A lysine stands out at this site, a charged residue in an otherwise hydrophobic stretch of strand, with polar and charged helical surfaces nearby. It belongs to our target, a response regulator from Paenibacillus (possibly just one domain of it), and the binder is a nanobody of 125 residues. Nobody has measured binding here: every structure and outcome comes from computational prediction.

The target sequence: MDTILVVTDDSEIQDVFHAYLRNEGYFVIKVADGLETLNLVKSISFELVILDIQMLRTDSIQACIKIWKMSDTPMVLIKDLSKKT

The starting nanobody: QVQLVESGGGSVQAGGSLRLSCAASGSLFRYLTFGWFRQAPGKEREGVAALAVYYGNTYYADSVKGRFTVSLDNAKNTVYLQMNSLKPEDTALYYCAADFTVGRASVDPSKYDYWGQGTQVTVSA

Here is the predicted structure of the unmutated complex.
């Protein structure tokens, strides 16, 4: 069963991706912490990592770089345009 | 995949205590959020309590605050519901549910992918 990781601290975004991706037949793991994303990618092989750009501050940027260096896992960056930076 | 096995249900007199257990099989226990739900005959299923393992945050329904406590044992991949000062209205089939969500404890049943079979709790007057 293919598993997708969703990384965002926005519970509404988590809920939307959970519902959509489960309906498409994926298992979905949801986290709000870029450092825990690293631990998960070390532990299991994801089909895709969806990363909220609103989390791309100091810790999330470092996590993204480390994942890219560690893994061939595809990554998608998302932004909720209803939120102002 | 996560398999959930509840235990600890039974019969008790009002004012008594029971501890329910929910053992999770599979890996990644620390990334789970657990919810306890209950359903009495003729009533809608209701959320009782929740625990998000990673941060340890909890939520309790108003009807059980001060009487019920959720806790965990990481070594056994198990979550507990300690039920004290039990009342006849606590009689229900109790369910453990889990989902891979870090940081948010919820009693919305639509948030949970994995469910146990349920364990009966009966509180007599």
């Amino acid at each position: 069963m293919d598993t997708i990781l969703v990384v965002t601290d926005d519970s509404e975004i988590q809920d939307v991706f959970h519902a959509y991706l489960r309906n498409e037949g994926y298992f979905v793991i949801k986290v709000a912490d870029g450092l825990e994303t690293l631990n998960l990618v070390k532990s299991i092989s994801f089909e895709l990592v969806i990363l909220d750009i609103q989390m791309l501050r100091t810790d999330s940027i470092q996590a993204c770089i480390k994942i890219w260096k560690m893994s061939d896992t595809p990554m998608v960056l998302i932004k909720d345009l209803s939120k102002k930076t | 995949q996560v398999q959930l096995v509840e235990s600890g249900g039974g019969s008790v007199q009002a004012g008594g205590s029971l501890r329910l257990s929910c053992a999770a099989s599979g890996s990644l226990f620390r990334y789970l959020t657990f919810g306890w739900f209950r359903q009495a005959p003729g009533k809608e299923r209701e959320g009782v309590a929740a625990l998000a393992v990673y941060y340890g945050n909890t939520y309790y329904a108003d009807s059980v605050k001060g009487r019920f406590t959720v806790s965990l044992d990481n070594a056994k991949n198990t979550v507990y519901l300690q039920m004290n000062s039990l009342k006849p209205e606590d009689t229900a089939l109790y369910y453990c549910a889990a989902d891979f969500t870090v940081g948010r404890a919820s009693v919305d049943p639509s948030k949970y992918d994995y469910w146990g079979q349920g364990t009966q709790v009966t509180v007599s007057a």

Numbering runs sequentially along each chain and follows no antibody scheme. The model cannot place the starting nanobody on the target with confidence. At each step a script mutates the working design, the best so far, and the variant is compared with it.

We begin with Y54S in CDR2 and T101Q in CDR3, and the predicted hold on the target is stronger. A pose emerges in which the binder's Gln101 hydrogen-bonds to Gln14 on a target helix, while Ser54 finds no lasting partner. Glutamine reaches farther than threonine, which may help, but shedding the tyrosine's bulk could matter too. Both mutations enter the working design.

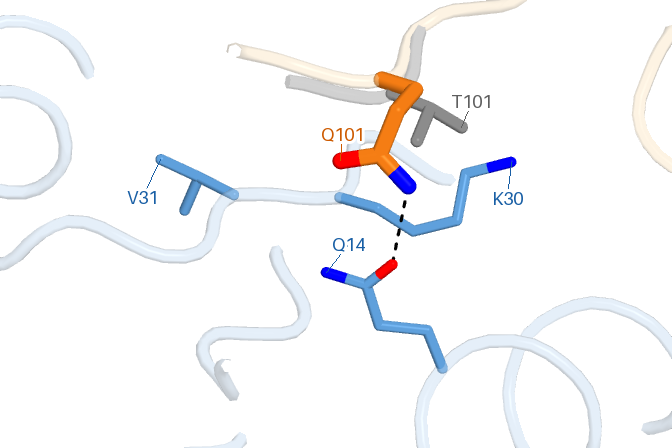
T101Q near the target's Gln14, Lys30 and Val31, with the old side chain gray, the new one orange and target residues blue, as in all the close-ups. Dashes in these pictures mark polar contacts in a single prediction; a bond that most other predictions lack is treated as absent in the text.

The short version for Y55R, in CDR2: likely better binding. The binder's Tyr55 hydrogen-bonds to the target's Asp33 and rests against Glu36. Arginine keeps that packing and forms salt bridges with both, so a positive charge seems to suit this acidic patch. Elsewhere, Gln101 settles against the target's Lys30, while the binder's Gln1 and Leu28 let go of the target's Met1 and Ile44. We keep Arg55.

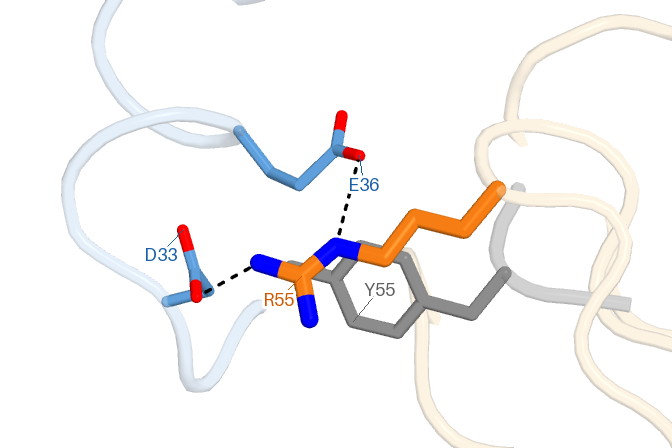
Y55R with the target's Asp33 and Glu36.

F100W with K111S, both in CDR3, brings a large predicted loss in complex formation. In the working design, Phe100 packs against the target's Ile29 and pairs its backbone with that of Lys30, while Lys111 lies against the target's Asp15 in a salt bridge. The variant has no dependable pose. Serine gives up the charge and tryptophan may crowd the strand, but we cannot divide the blame.

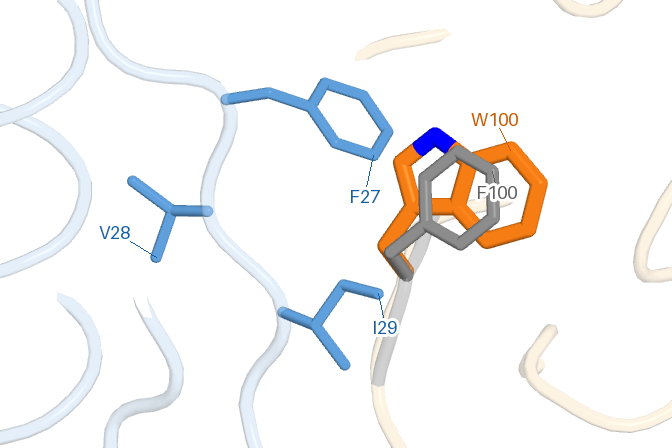
F100W beside the target's Phe27, Val28 and Ile29.

With S54G in CDR2 and D99Y in CDR3, predicted binding deteriorates sharply. By now the working design's Ser54 hydrogen-bonds to the target's Glu36, and its Asp99 forms a salt bridge with Lys30. Glycine has no hydroxyl and tyrosine no negative charge, so either substitution could explain why the model can no longer place the binder.

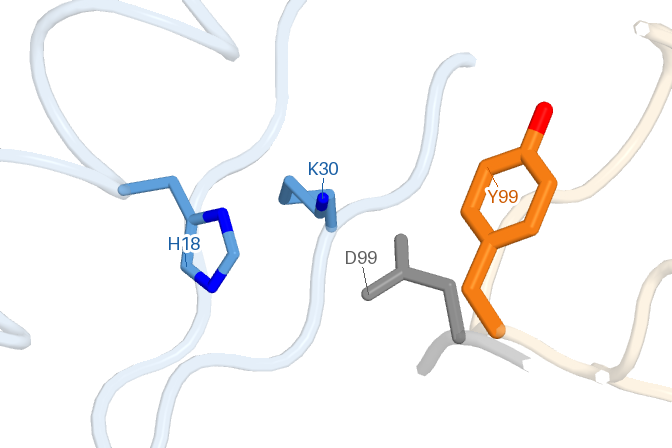
D99Y with the target's His18 and Lys30.

For R104P, in CDR3, the computed result is much weaker binding. The binder's Arg104 donates a hydrogen bond to the backbone of Asp9 in a target loop, and with proline the whole pose becomes uncertain. This mutation comes alone, so the position itself is sensitive. Proline cannot donate that bond and also constrains the backbone, and both effects may contribute.

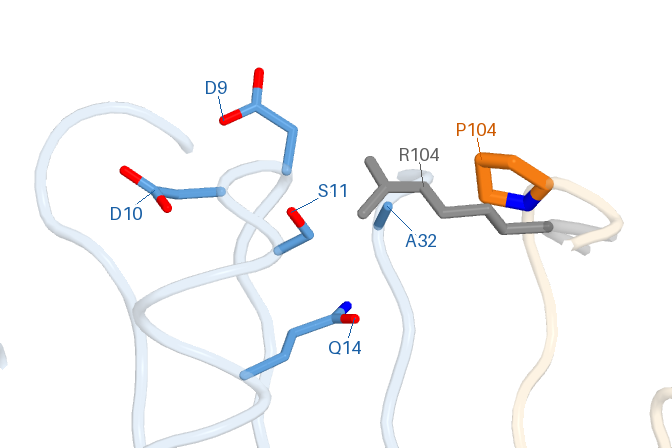
R104P, laid onto the earlier design's pose, near the target's Asp9, Asp10, Ser11, Gln14 and Ala32.

In the variant with D99N and Q101R, both in CDR3, the modelled hold is far weaker. Asparagine keeps the shape of Asp99 but not the charge that pairs with the target's Lys30. Gln101, which bonds to Gln14 and leans on that same lysine, becomes positive. Together they plausibly turn attraction around Lys30 into repulsion, though no reliable pose remains to confirm it.

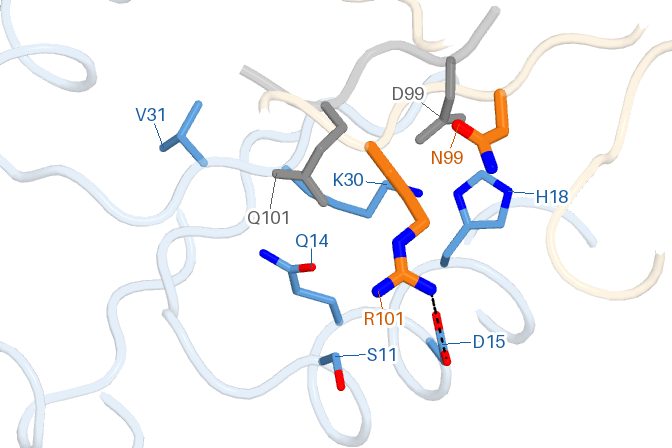
Q101R and D99N among the target's Ser11, Gln14, Asp15, His18, Lys30 and Val31.

For D99Y with R104I, again in CDR3, the likely result is much worse binding. Tyrosine cannot form the salt bridge to the target's Lys30, and isoleucine's side chain cannot hydrogen-bond to the Asp9 backbone. With polar anchors exchanged for largely hydrophobic bulk, the model finds no convincing arrangement.

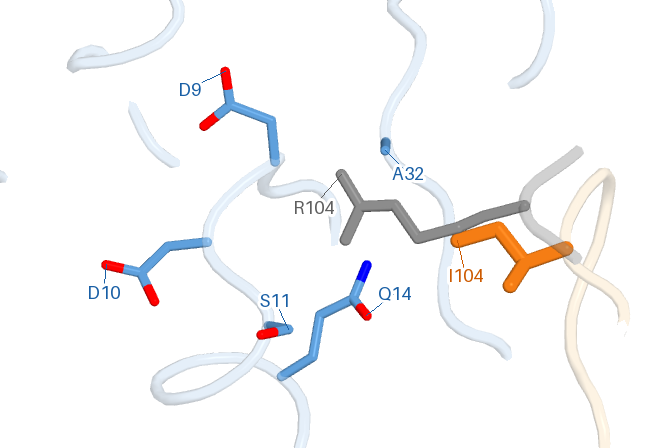
R104I near the target's Asp9, Asp10, Ser11, Gln14 and Ala32.

Y114R, at the end of CDR3, comes with a predicted loss in complex formation. The binder's Tyr114 only grazes the target's Arg22 and Phe27. Its replacement puts a positive charge close to Arg22, and Gln101 loses its packing on Lys30. Repulsion is the natural reading: even a peripheral position has to respect its neighbour's charge. Tyr114 stays.

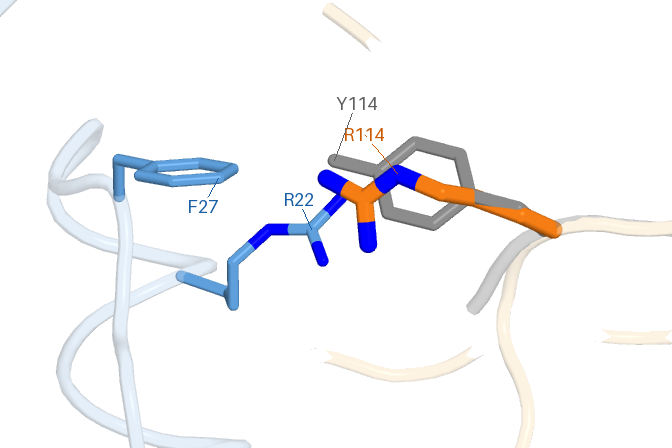
Y114R with the target's Arg22 and Phe27.

On making K111R in CDR3, predicted binding falls steeply. Lysine packs on the target's Asp15 and forms a salt bridge with it. Arginine retains the bridge, packs on Ser11 instead and hydrogen-bonds to Gln14. Meanwhile the binder's Gln101 loses its own bond to Gln14, and Tyr31 loses one to the target's Ser43. The larger headgroup may compete for Gln14 and shift the binder, although the contacts hardly account for so large a drop.

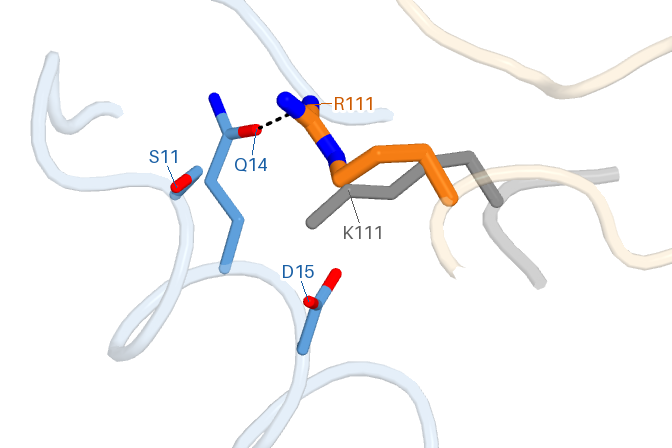
K111R with the target's Ser11, Gln14 and Asp15.

The CDR3 pair F100R and R104Y computes as much weaker binding. A charge replaces the ring lying on the target's hydrophobic Ile29, and a ring replaces the arginine that reaches the Asp9 backbone. Neither looks well matched to its surroundings, and the binder is left without a settled position.

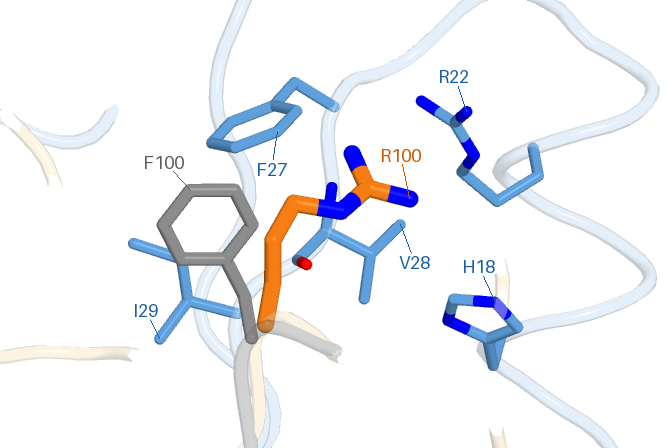
F100R, laid onto the earlier design's pose, near the target's His18, Arg22, Phe27, Val28 and Ile29.

With Y31D in CDR1 and D113E in CDR3, the binder's predicted grip is firmer. Tyr31 packs on the target's Leu40 and Ile44 and hydrogen-bonds to Ser43, whereas aspartate only brushes the two hydrophobic residues. At 113, glutamate preserves the hydrogen bond to the target's His18 and the salt bridge to Arg22, and its packing moves from His18 to Arg22. The extra methylene may give a more comfortable reach, but the step does not separate the two mutations. Both are carried forward.

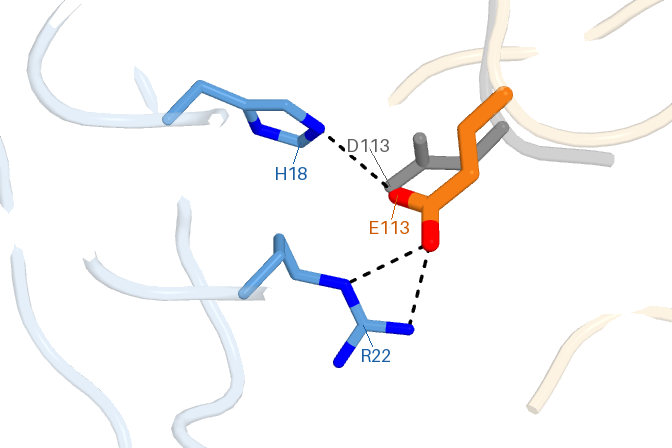
D113E with the target's His18 and Arg22.

F100I with R104G, in CDR3, likely binds far worse. In the updated working design, Phe100 covers the target's Phe27 as well as Ile29, and Arg104 packs on Asp9 besides bonding to its backbone. Isoleucine is hydrophobic but lacks the flat ring, and glycine removes the arginine side chain entirely. The model cannot seat this variant, and the change at 104 might be enough to explain that.

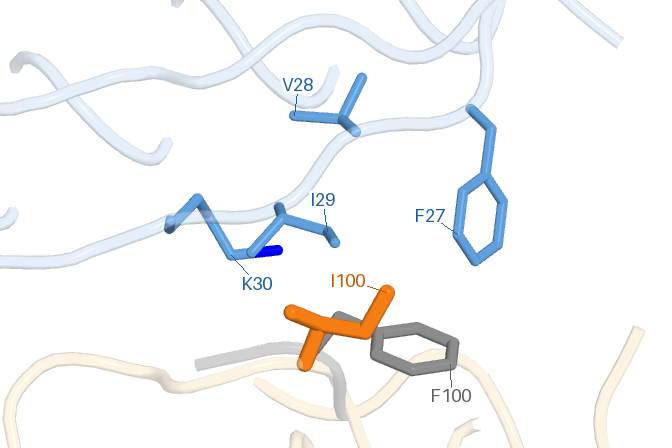
F100I, laid onto the earlier design's pose, against the target's Phe27, Val28, Ile29 and Lys30.

V107I, in CDR3, makes essentially no predicted difference to complex formation. Neither valine nor isoleucine keeps up any contact with the target, so the added carbon presumably has nothing to engage. The working design retains Val107.

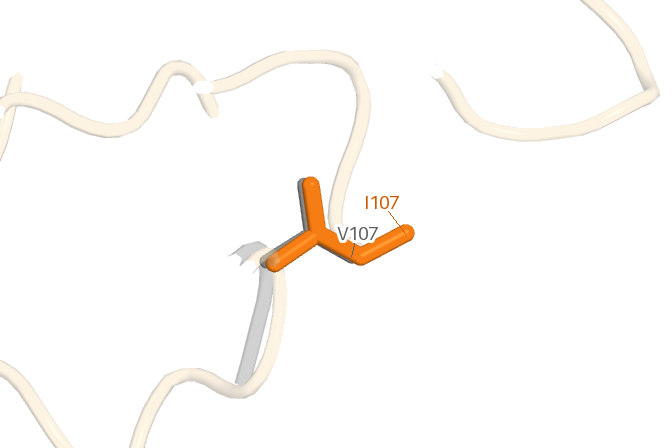
V107I, with no target residue close enough to be drawn.

Under K111Y, also in CDR3, modelled binding deteriorates badly. Tyrosine cannot replace the lysine's salt bridge to the target's Asp15, and no trustworthy pose survives. Since arginine also fares poorly here, the position appears to need lysine's slender shape as well as its charge.

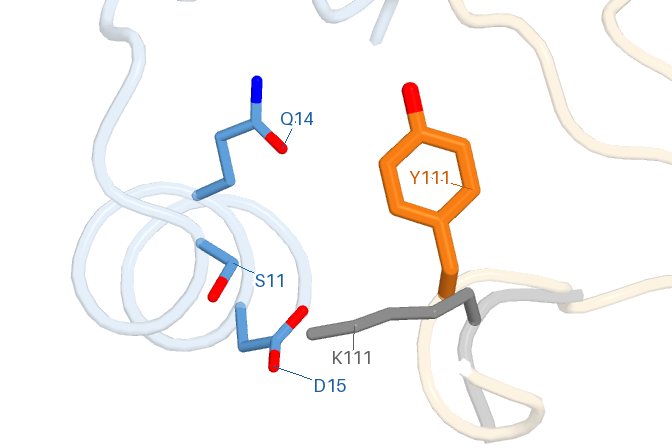
K111Y with the target's Ser11, Gln14 and Asp15.

The calculation for F100N with K111S, both in CDR3, gives far weaker binding. Small polar side chains replace the ring on the target's Phe27 and Ile29 and the charge facing Asp15. Giving up hydrophobic cover and a salt bridge together is a plausible reason why the placement becomes unreliable.

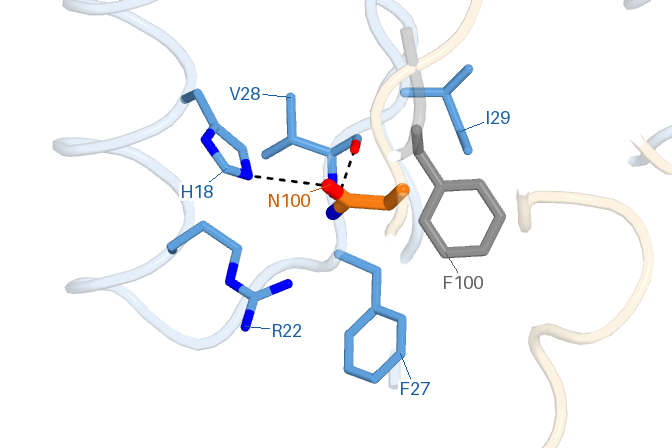
F100N near the target's His18, Arg22, Phe27, Val28 and Ile29.

In the D99N and F100L variant, the predicted hold is much weaker. Both CDR3 mutations look conservative, yet asparagine neutralizes the partner of the target's Lys30, and leucine offers less surface to Phe27 and Ile29. The pose is again indeterminate. This stretch seems to tolerate little, though which mutation costs more is unresolved.

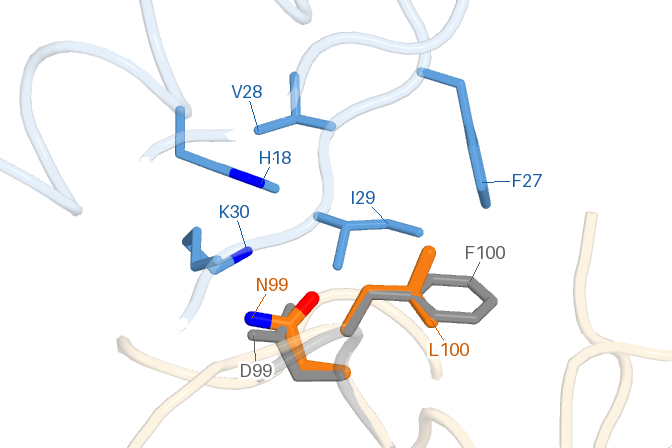
F100L and D99N, laid onto the earlier design's pose, with the target's His18, Phe27, Val28, Ile29 and Lys30.

L32Q in CDR1 with A105V in CDR3 likely gives better binding. Neither position touches the target consistently before or after, so the contacts do not explain the gain. An indirect effect on loop shape is possible, but that is conjecture. Both mutations are kept.

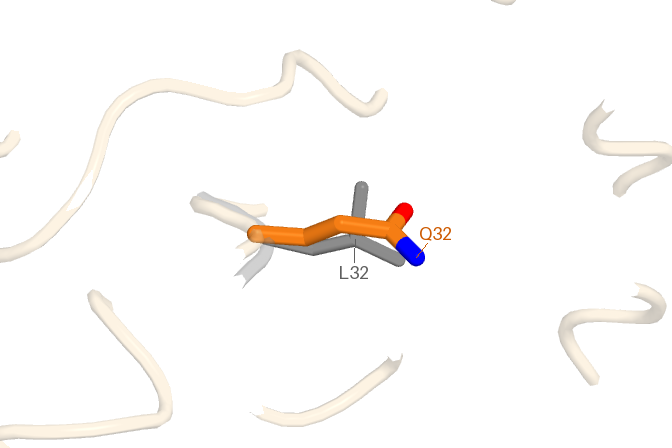
L32Q, with no target residue close enough to be drawn.

That variant is the best of the run. It carries Y31D, L32Q, Y54S, Y55R, T101Q, A105V and D113E, has a confidently modelled interface, and is predicted to bind far better than the start.

Its sequence: QVQLVESGGGSVQAGGSLRLSCAASGSLFRDQTFGWFRQAPGKEREGVAALAVSRGNTYYADSVKGRFTVSLDNAKNTVYLQMNSLKPEDTALYYCAADFQVGRVSVDPSKYEYWGQGTQVTVSA

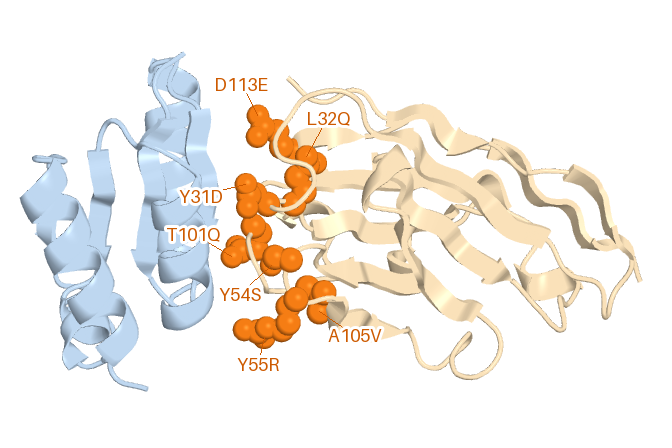
The whole final complex, with the target pale blue, the binder pale orange and side chains that differ from the start as orange spheres.

What the predictions favor is a CDR3 laid along the target's strand at Lys30. The binder's Phe100 and Val102 both make backbone hydrogen bonds to that residue, with Phe100 covering Phe27 and Ile29, and Val102 packing on Val31, Glu36 and Leu40. An acid at binder position 99 meets the lysine's charge, and a neutral glutamine at 101 leans on it while bonding to Gln14. Every variant altering Asp99 or Phe100 scores much worse, though each also carries another mutation.

Around that core, the model prefers complementary polar groups. The binder's Lys111 faces Asp15, Glu113 meets His18 and Arg22, and Arg104 reaches the Asp9 backbone. From CDR2, Ser54 and Arg55 engage Glu36, while in CDR1 Leu28 rests on Phe27 and Ile44, and Asp31 on Leu40. The predictions argue against a positive charge beside the target's Arg22, proline at binder position 104, and replacing Lys111, even with arginine. The gains come where Asp99, Phe100, Arg104 and Lys111 are left intact and the positions around them are adjusted.